Q: The target is a protein containing a cold-shock domain. What is its binding site like, given these sequences?

Target: MAETGIVKFFNTDKGFGFIKPDNGGADIFVHISAVQASGLQGLSENQKVSYDTEPDRRGKGPKAVNLHIDG

Starting minibinder: SKKLKEKLRKKANVKEAKRLYKKFSKKSEKKQTRVFYITMKRAKRKVGLYLSASTQRALLNALQNGDEEEFVPIVMYMLEKGVNMSLFN

Computed backbone of the complex, before any changes:
């Protein structure tokens, strides 16, 4: 099931940002490669998004994938 | 040219960020936390970089727990804002 949140910060030139989960918890890292793989050119501050999470390679905190802008 | 200087600066910043990844990742978690928050305090004072406490926490978590792919863009962002990253050595 996709999680939902609000884009807290996104810097297109540096290619990363954070999503504040709607249900609380730590902010979720998002890389521009995952945004572009989702068919999006970037994210904007305060956008509502849905996303899946996957663990990073080290098994630490999750990062966002499969992003969709919630209208 | 101005564009060539920017390209060379960006390339140098990528190289520096990768070097700092190696140095920072060797530090204890306690030292990583200390050097990060001192760096953020100085960045606010010296170059006016204002980030919320929750954003700073998210940045630190990514720097501590991420791989090079997560670390480098964050440090590139800070270097291009003029943040002194010397404590990450």
């Amino acid at each position: 099931m996709a999680e939902t949140g609000i884009v807290k910060f996104f810097n297109t030139d540096k290619g990363f940002g954070f999503i504040k989960p709607d249900n609380g918890g730590a902010d979720i890292f998002v890389h521009i490669s995952a945004v572009q793989a989702s068919g999006l050119q970037g994210l904007s501050e305060n956008q509502k998004v849905s996303y899946d999470t996957e663990p990073d390679r080290r098994g630490k905190g999750p990062k966002a994938v499969n992003l969709h802008i919630d209208g | 040219s101005k564009k060539l200087k920017e390209k060379l600066r960006k390339k140098a910043n990528v190289k520096e960020a990768k070097r700092l990844y190696k140095k920072f990742s060797k530090k204890s978690e306690k030292k990583q936390t200390r050097v990060f928050y001192i760096t953020m305090k100085r960045a606010k004072r010296k170059v006016g970089l204002y980030l919320s406490a929750s954003t700073q926490r998210a940045l630190l978590n990514a720097l501590q727990n991420g791989d090079e792919e997560e670390f480098v863009p964050i440090v590139m962002y800070m270097l291009e804002k003029g943040v002194n990253m010397s404590l990450f050595n």

A: The target's strands display an aromatic patch, F9, F16, F18 and F29, bordered by polar residues including K8, K14, D27 and H31. The binder covers it mainly with helices 3 and 4. All structures and binding effects here are computed, not measured.

Q: The first candidate changes S to D at position 52, a loop residue grazing target K8, and M to S at position 76, in helix 4 against target K14. Which way would binding move?

A: Upward, by prediction, so this becomes the parent sequence. D52 forms a salt bridge with K8 despite nearby target D27, and S76 hydrogen-bonds to K14. Binder T55 also engages target K8, F18 and D27. Either substitution could contribute.

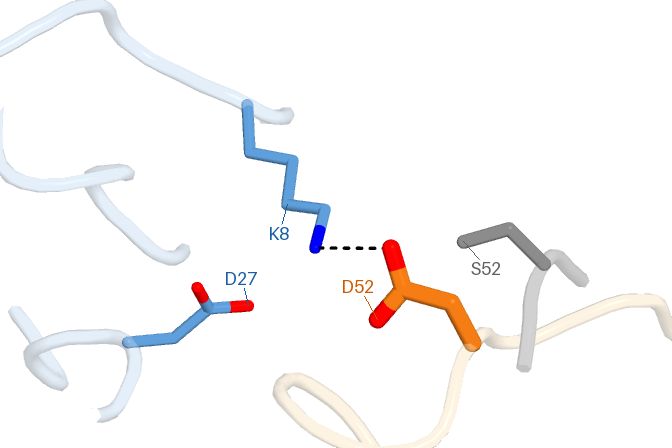
S to D at position 52 beside target K8 and D27, with the old side chain gray, the new orange and target residues blue. The close-ups each come from a single predicted structure, whose polar contacts are dashed; the description keeps to bonds found in a majority of the models.

Q: Evaluate D to S at position 52, removing that bridge, with L to V at position 59, in helix 3 against target F18.

A: Predicted affinity decreases. S52 hydrogen-bonds to K8 and V59 still touches F18, but the lost charge or smaller side chain may cost binding.

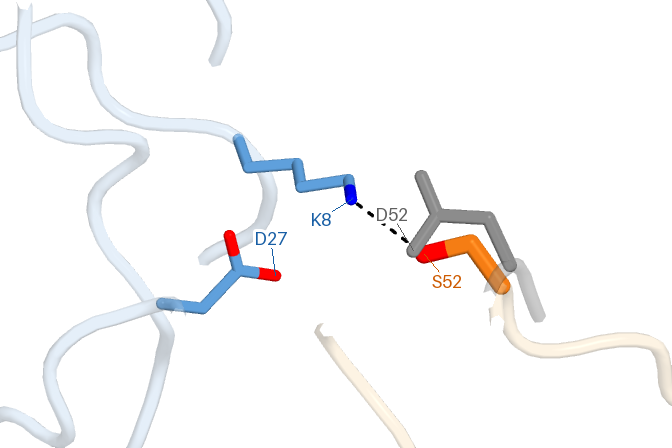
D to S at position 52, with target K8 and D27.

Q: In helix 4, E69 touches target H31, and I74 touches target F16 and F29. Does E to Q at position 69 with I to Y at position 74 strengthen binding?

A: No, predicted binding is far weaker. No reliable complex emerges, so crowding by tyrosine is only a guess.

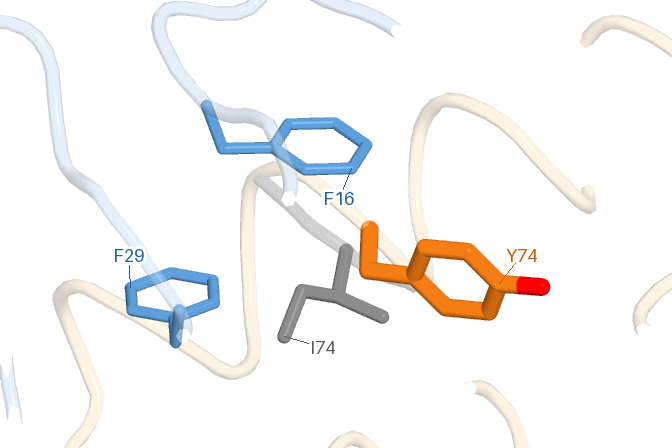
I to Y at position 74, with target F16 and F29.

Q: Suppose E to Q at position 69 instead accompanies T to H at position 55. That helix 3 threonine hydrogen-bonds to target K8 and D27 and touches F18. Where would binding go?

A: Sharply downward, the predictions suggest, with no dependable placement. Histidine may not fit threonine's polar network, though neither substitution is isolated.

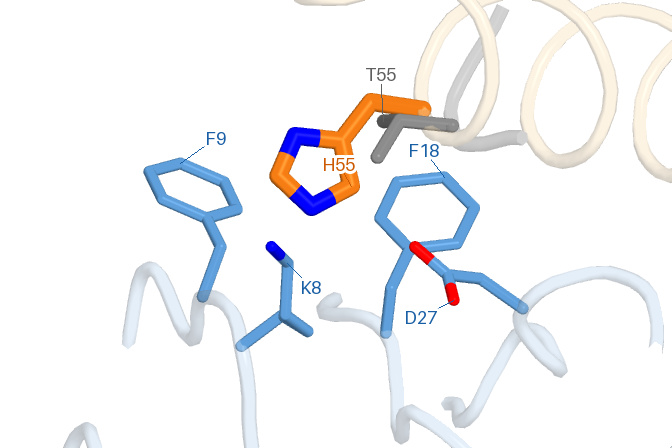
T to H at position 55, with target K8, F9, F18 and D27.

Q: Evaluate E to D at position 80, in helix 4, where glutamate pairs with target K14 near D13.

A: Predicted affinity shows no discernible change, and the parent sequence stays. The shorter acid keeps the salt bridge, which probably suffices.

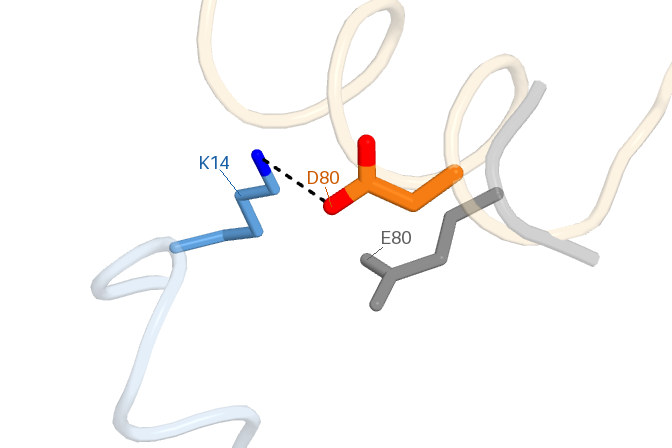
E to D at position 80, with target K14.

Q: Helix 1's K10 pairs with target D13, while helix 3's Q64 has no steady partner. Does K to A at position 10 with Q to L at position 64 strengthen binding?

A: No, modelled binding weakens. L64 touches target K60 and hydrogen-bonds to it through the binder backbone, but A10 contacts nothing consistently. The lost salt bridge may outweigh the gain.

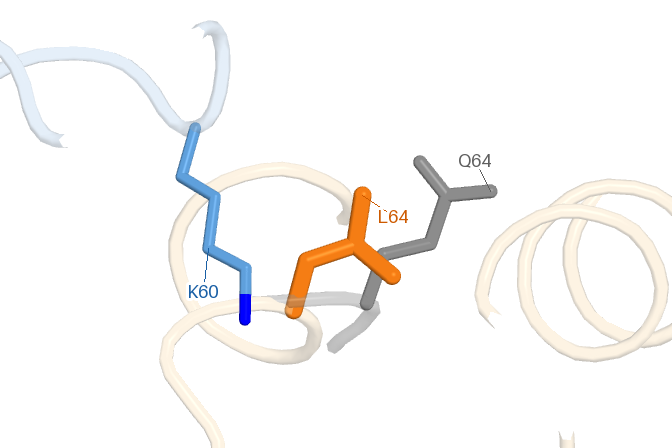
Q to L at position 64, with target K60.

Q: What if the parent sequence acquires T to R at position 55, in that polar network, and N to F at position 61, where helix 3 brushes target G61 and P62?

A: Binding is expected to fall steeply, and the binder's placement is uncertain. Arginine might repel target K8, or either larger residue might crowd the interface.

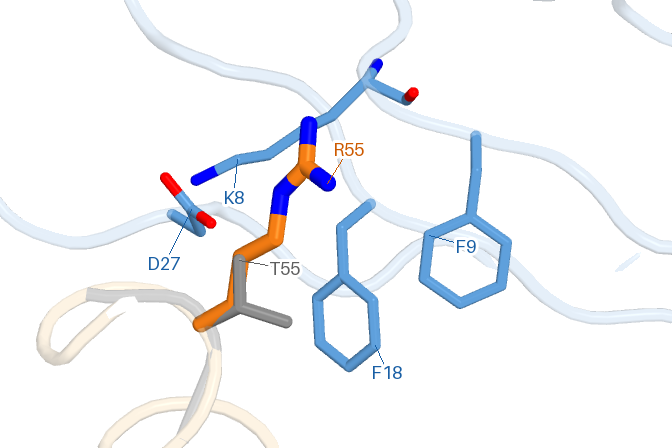
T to R at position 55, laid onto the parent sequence's pose, with target K8, F9, F18 and D27.

Q: Evaluate P to W at position 73, where helix 4 rests against target K14.

A: Computed affinity decreases greatly, without a trustworthy bound structure. Tryptophan is plausibly too bulky here.

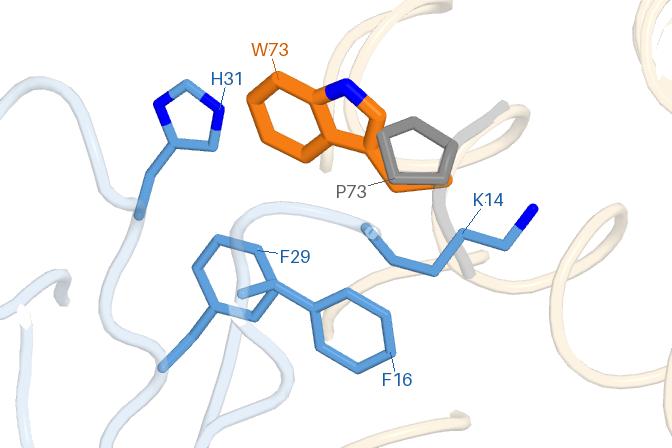
P to W at position 73, with target K14, F16, F29 and H31.

Q: Does P to Y at position 73, at that same contact, strengthen binding?

A: No, predicted binding is again far weaker and the arrangement unresolved. This also suggests little room for a large ring.

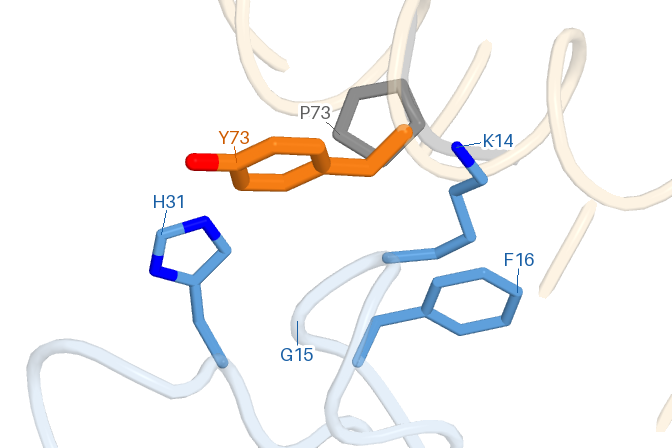
P to Y at position 73, with target K14, G15, F16 and H31.

Q: Where would binding move with L to F at position 51, a loop residue lacking steady contact, and L to M at position 59, against target F18?

A: Upward, by prediction, and this candidate becomes the parent sequence. F51 reaches target F9, as does binder Y77, while M59 keeps the F18 contact. Fuller coverage of the aromatic patch may explain the pair's benefit.

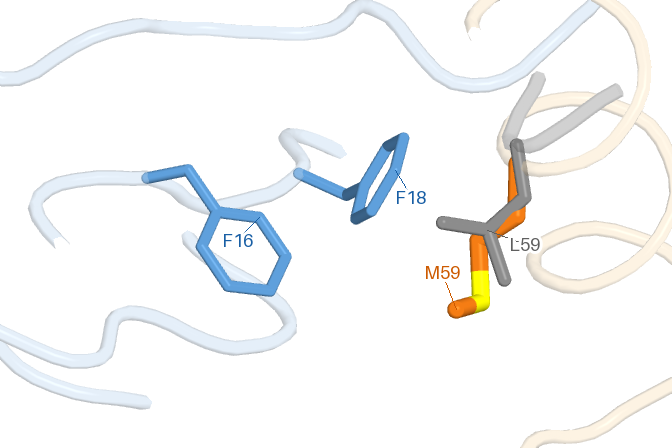
L to M at position 59, with target F16 and F18.

Q: Evaluate N to Q at position 65, in helix 3 against target K60, with I to F at position 74, over target F16 and F29.

A: Predicted affinity drops sharply, leaving no credible pose. Both candidates with rings at 74 fare badly, suggesting crowding, but each carries another substitution.

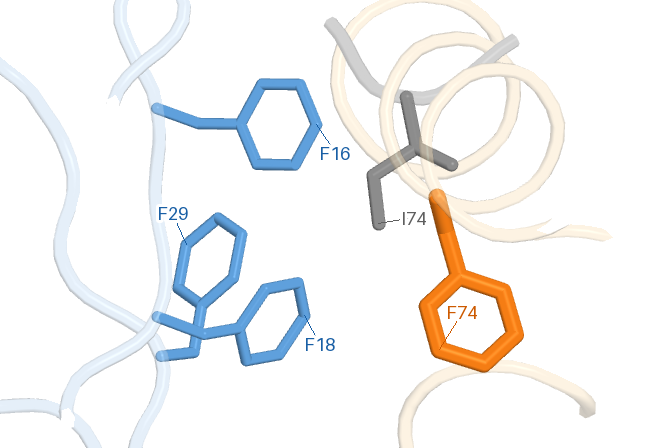
I to F at position 74, with target F16, F18 and F29.

Q: Does D to S at position 52 alone, replacing target K8's acidic partner, strengthen binding?

A: No, computed binding weakens. Serine hydrogen-bonds to K8 and contacts elsewhere are unchanged, so the charge pairing itself probably matters.

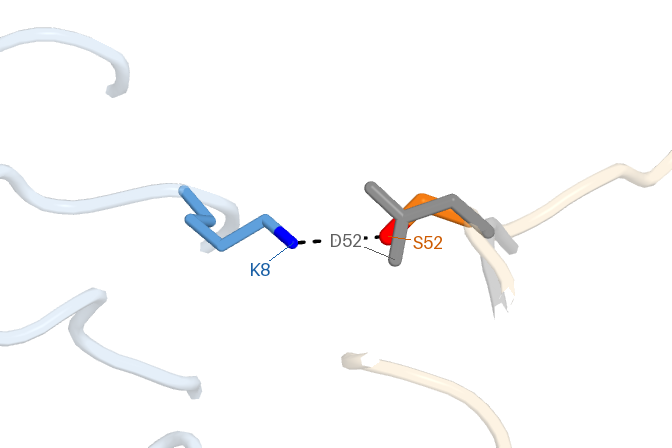
D to S at position 52, with target K8.

Q: Helix 4's E70 touches target F29 and pairs with K63. Which way would E to N at position 70 move binding?

A: Probably nowhere; the prediction is flat, and E70 stays. Asparagine keeps F29 and hydrogen-bonds to target D56, perhaps offsetting the lost salt bridge.

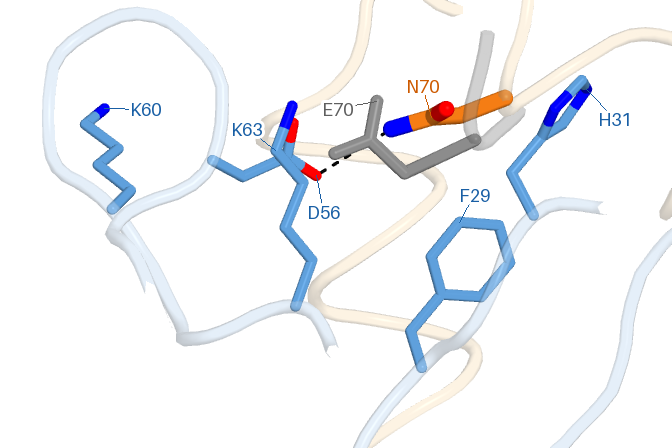
E to N at position 70, with target F29, H31, D56, K60 and K63.

Q: Evaluate T to Q at position 55 with E to K at position 69. T55 retains its network, while E69 now hydrogen-bonds to target H31 and S33 and pairs with K63.

A: Modelled affinity decreases greatly. Q55 touches target K8 and F18 without threonine's hydrogen bonds. K69 still contacts H31 but loses S33 and K63. Both the lost bonds and the charge reversal could hurt.

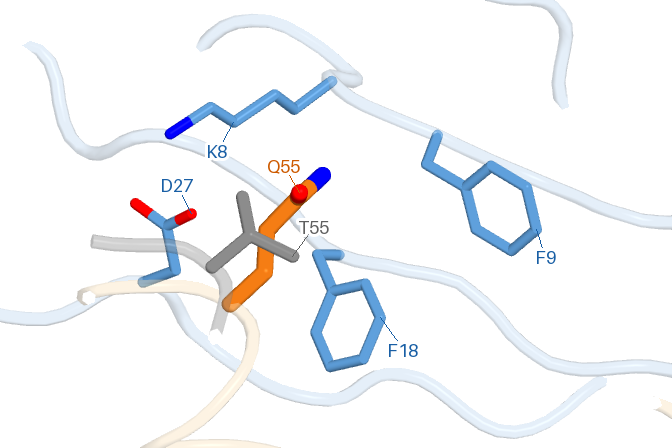
T to Q at position 55, with target K8, F9, F18 and D27.

Q: Binder P73 now rests on target F16. Does P to S at position 73 strengthen binding?

A: Yes, predicted binding strengthens, making this the parent sequence. Serine keeps F16 and hydrogen-bonds to target H31 and the K14 backbone. A small hydroxyl-bearing residue apparently fits where large rings cannot. Elsewhere, binder E29 gains a salt bridge with target K60.

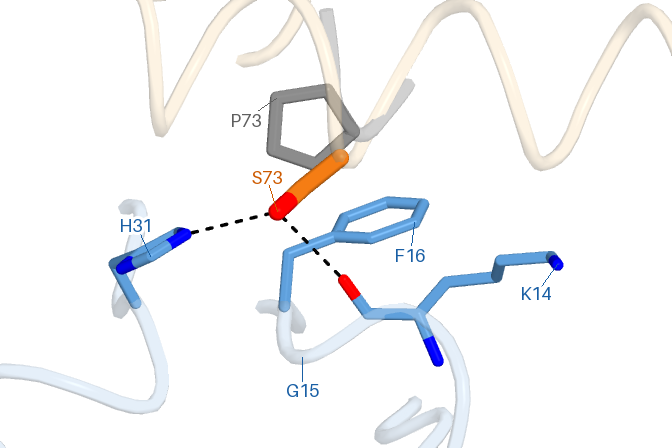
P to S at position 73, with target K14, G15, F16 and H31.

Q: Binder N61 now touches target K60 and hydrogen-bonds to its backbone. Where would binding go with N to T at position 61 and D to S at position 67, a loop residue without steady contact?

A: It is expected to stay level, so neither is kept. T61 touches target G61 instead, possibly compensating, and S67 remains unengaged.

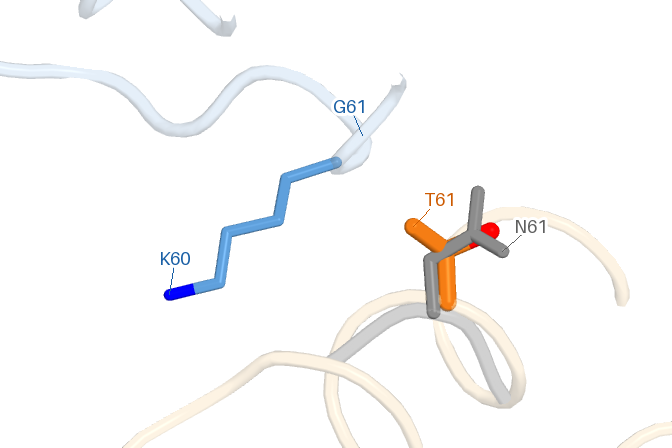
N to T at position 61, with target K60 and G61.

Q: Evaluate M to L at position 59, on target F18, with Y to F at position 77, where helix 4 meets target F9, N11, K14 and F16.

A: Predicted affinity decreases. Both positions keep their partners, so the contacts don't explain the loss.

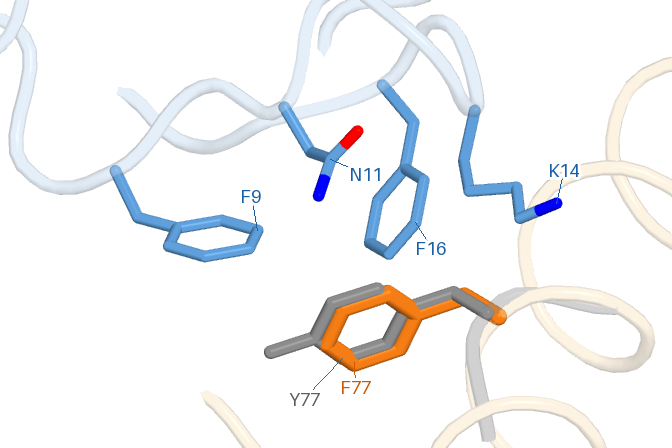
Y to F at position 77, with target F9, N11, K14 and F16.

Q: Does S to E at position 73, between target K14 and H31, strengthen binding alongside I to V at position 74, on target F16 and F29?

A: No, modelled binding is far weaker. E73 touches H31 without serine's hydrogen bonds, and V74 keeps only F16. Glutamate may be too long, valine too short, or both.

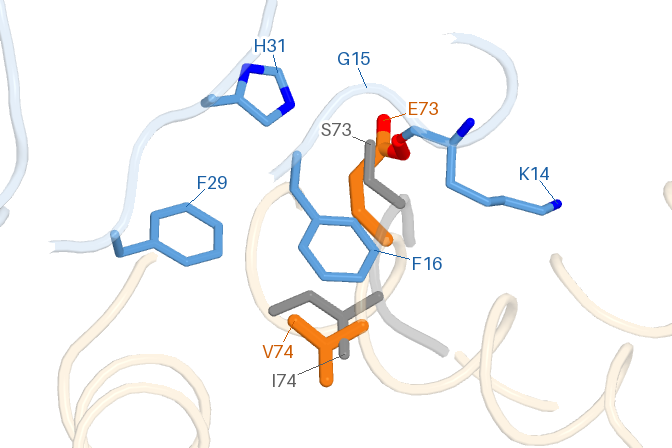
S to E at position 73 and I to V at position 74, with target K14, G15, F16, F29 and H31.

Q: Which candidate ranks best overall?

A: The one carrying F51, D52, M59, S73 and S76. It is predicted to bind far better than the start, with a confidently modelled interface.

Its sequence is: SKKLKEKLRKKANVKEAKRLYKKFSKKSEKKQTRVFYITMKRAKRKVGLYFDASTQRAMLNALQNGDEEEFVSIVSYMLEKGVNMSLFN

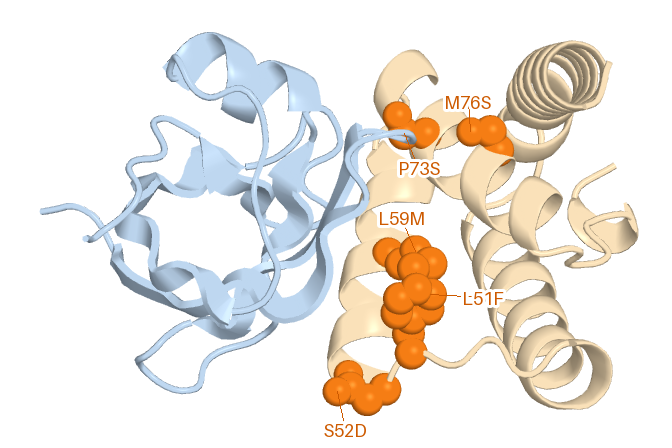
The final complex, target pale blue and binder pale orange, with side chains differing from the start as orange spheres.

Q: What does this target want from a binder?

A: The predictions favor hydrophobic coverage of its phenylalanines by binder F51, M59, I74 and Y77, although their individual contributions are not isolated. Around that patch, they favor an acid at 52 for target K8 and a small hydrogen-bonding residue at 73, each supported by a single substitution. Paired substitutions suggest keeping binder T55, E69 and K10, while 70 tolerates asparagine and 80 a shorter acid. The predictions disfavor large rings at 73 and, less certainly, rings at 74, larger residues at 55 and a positive charge at 69.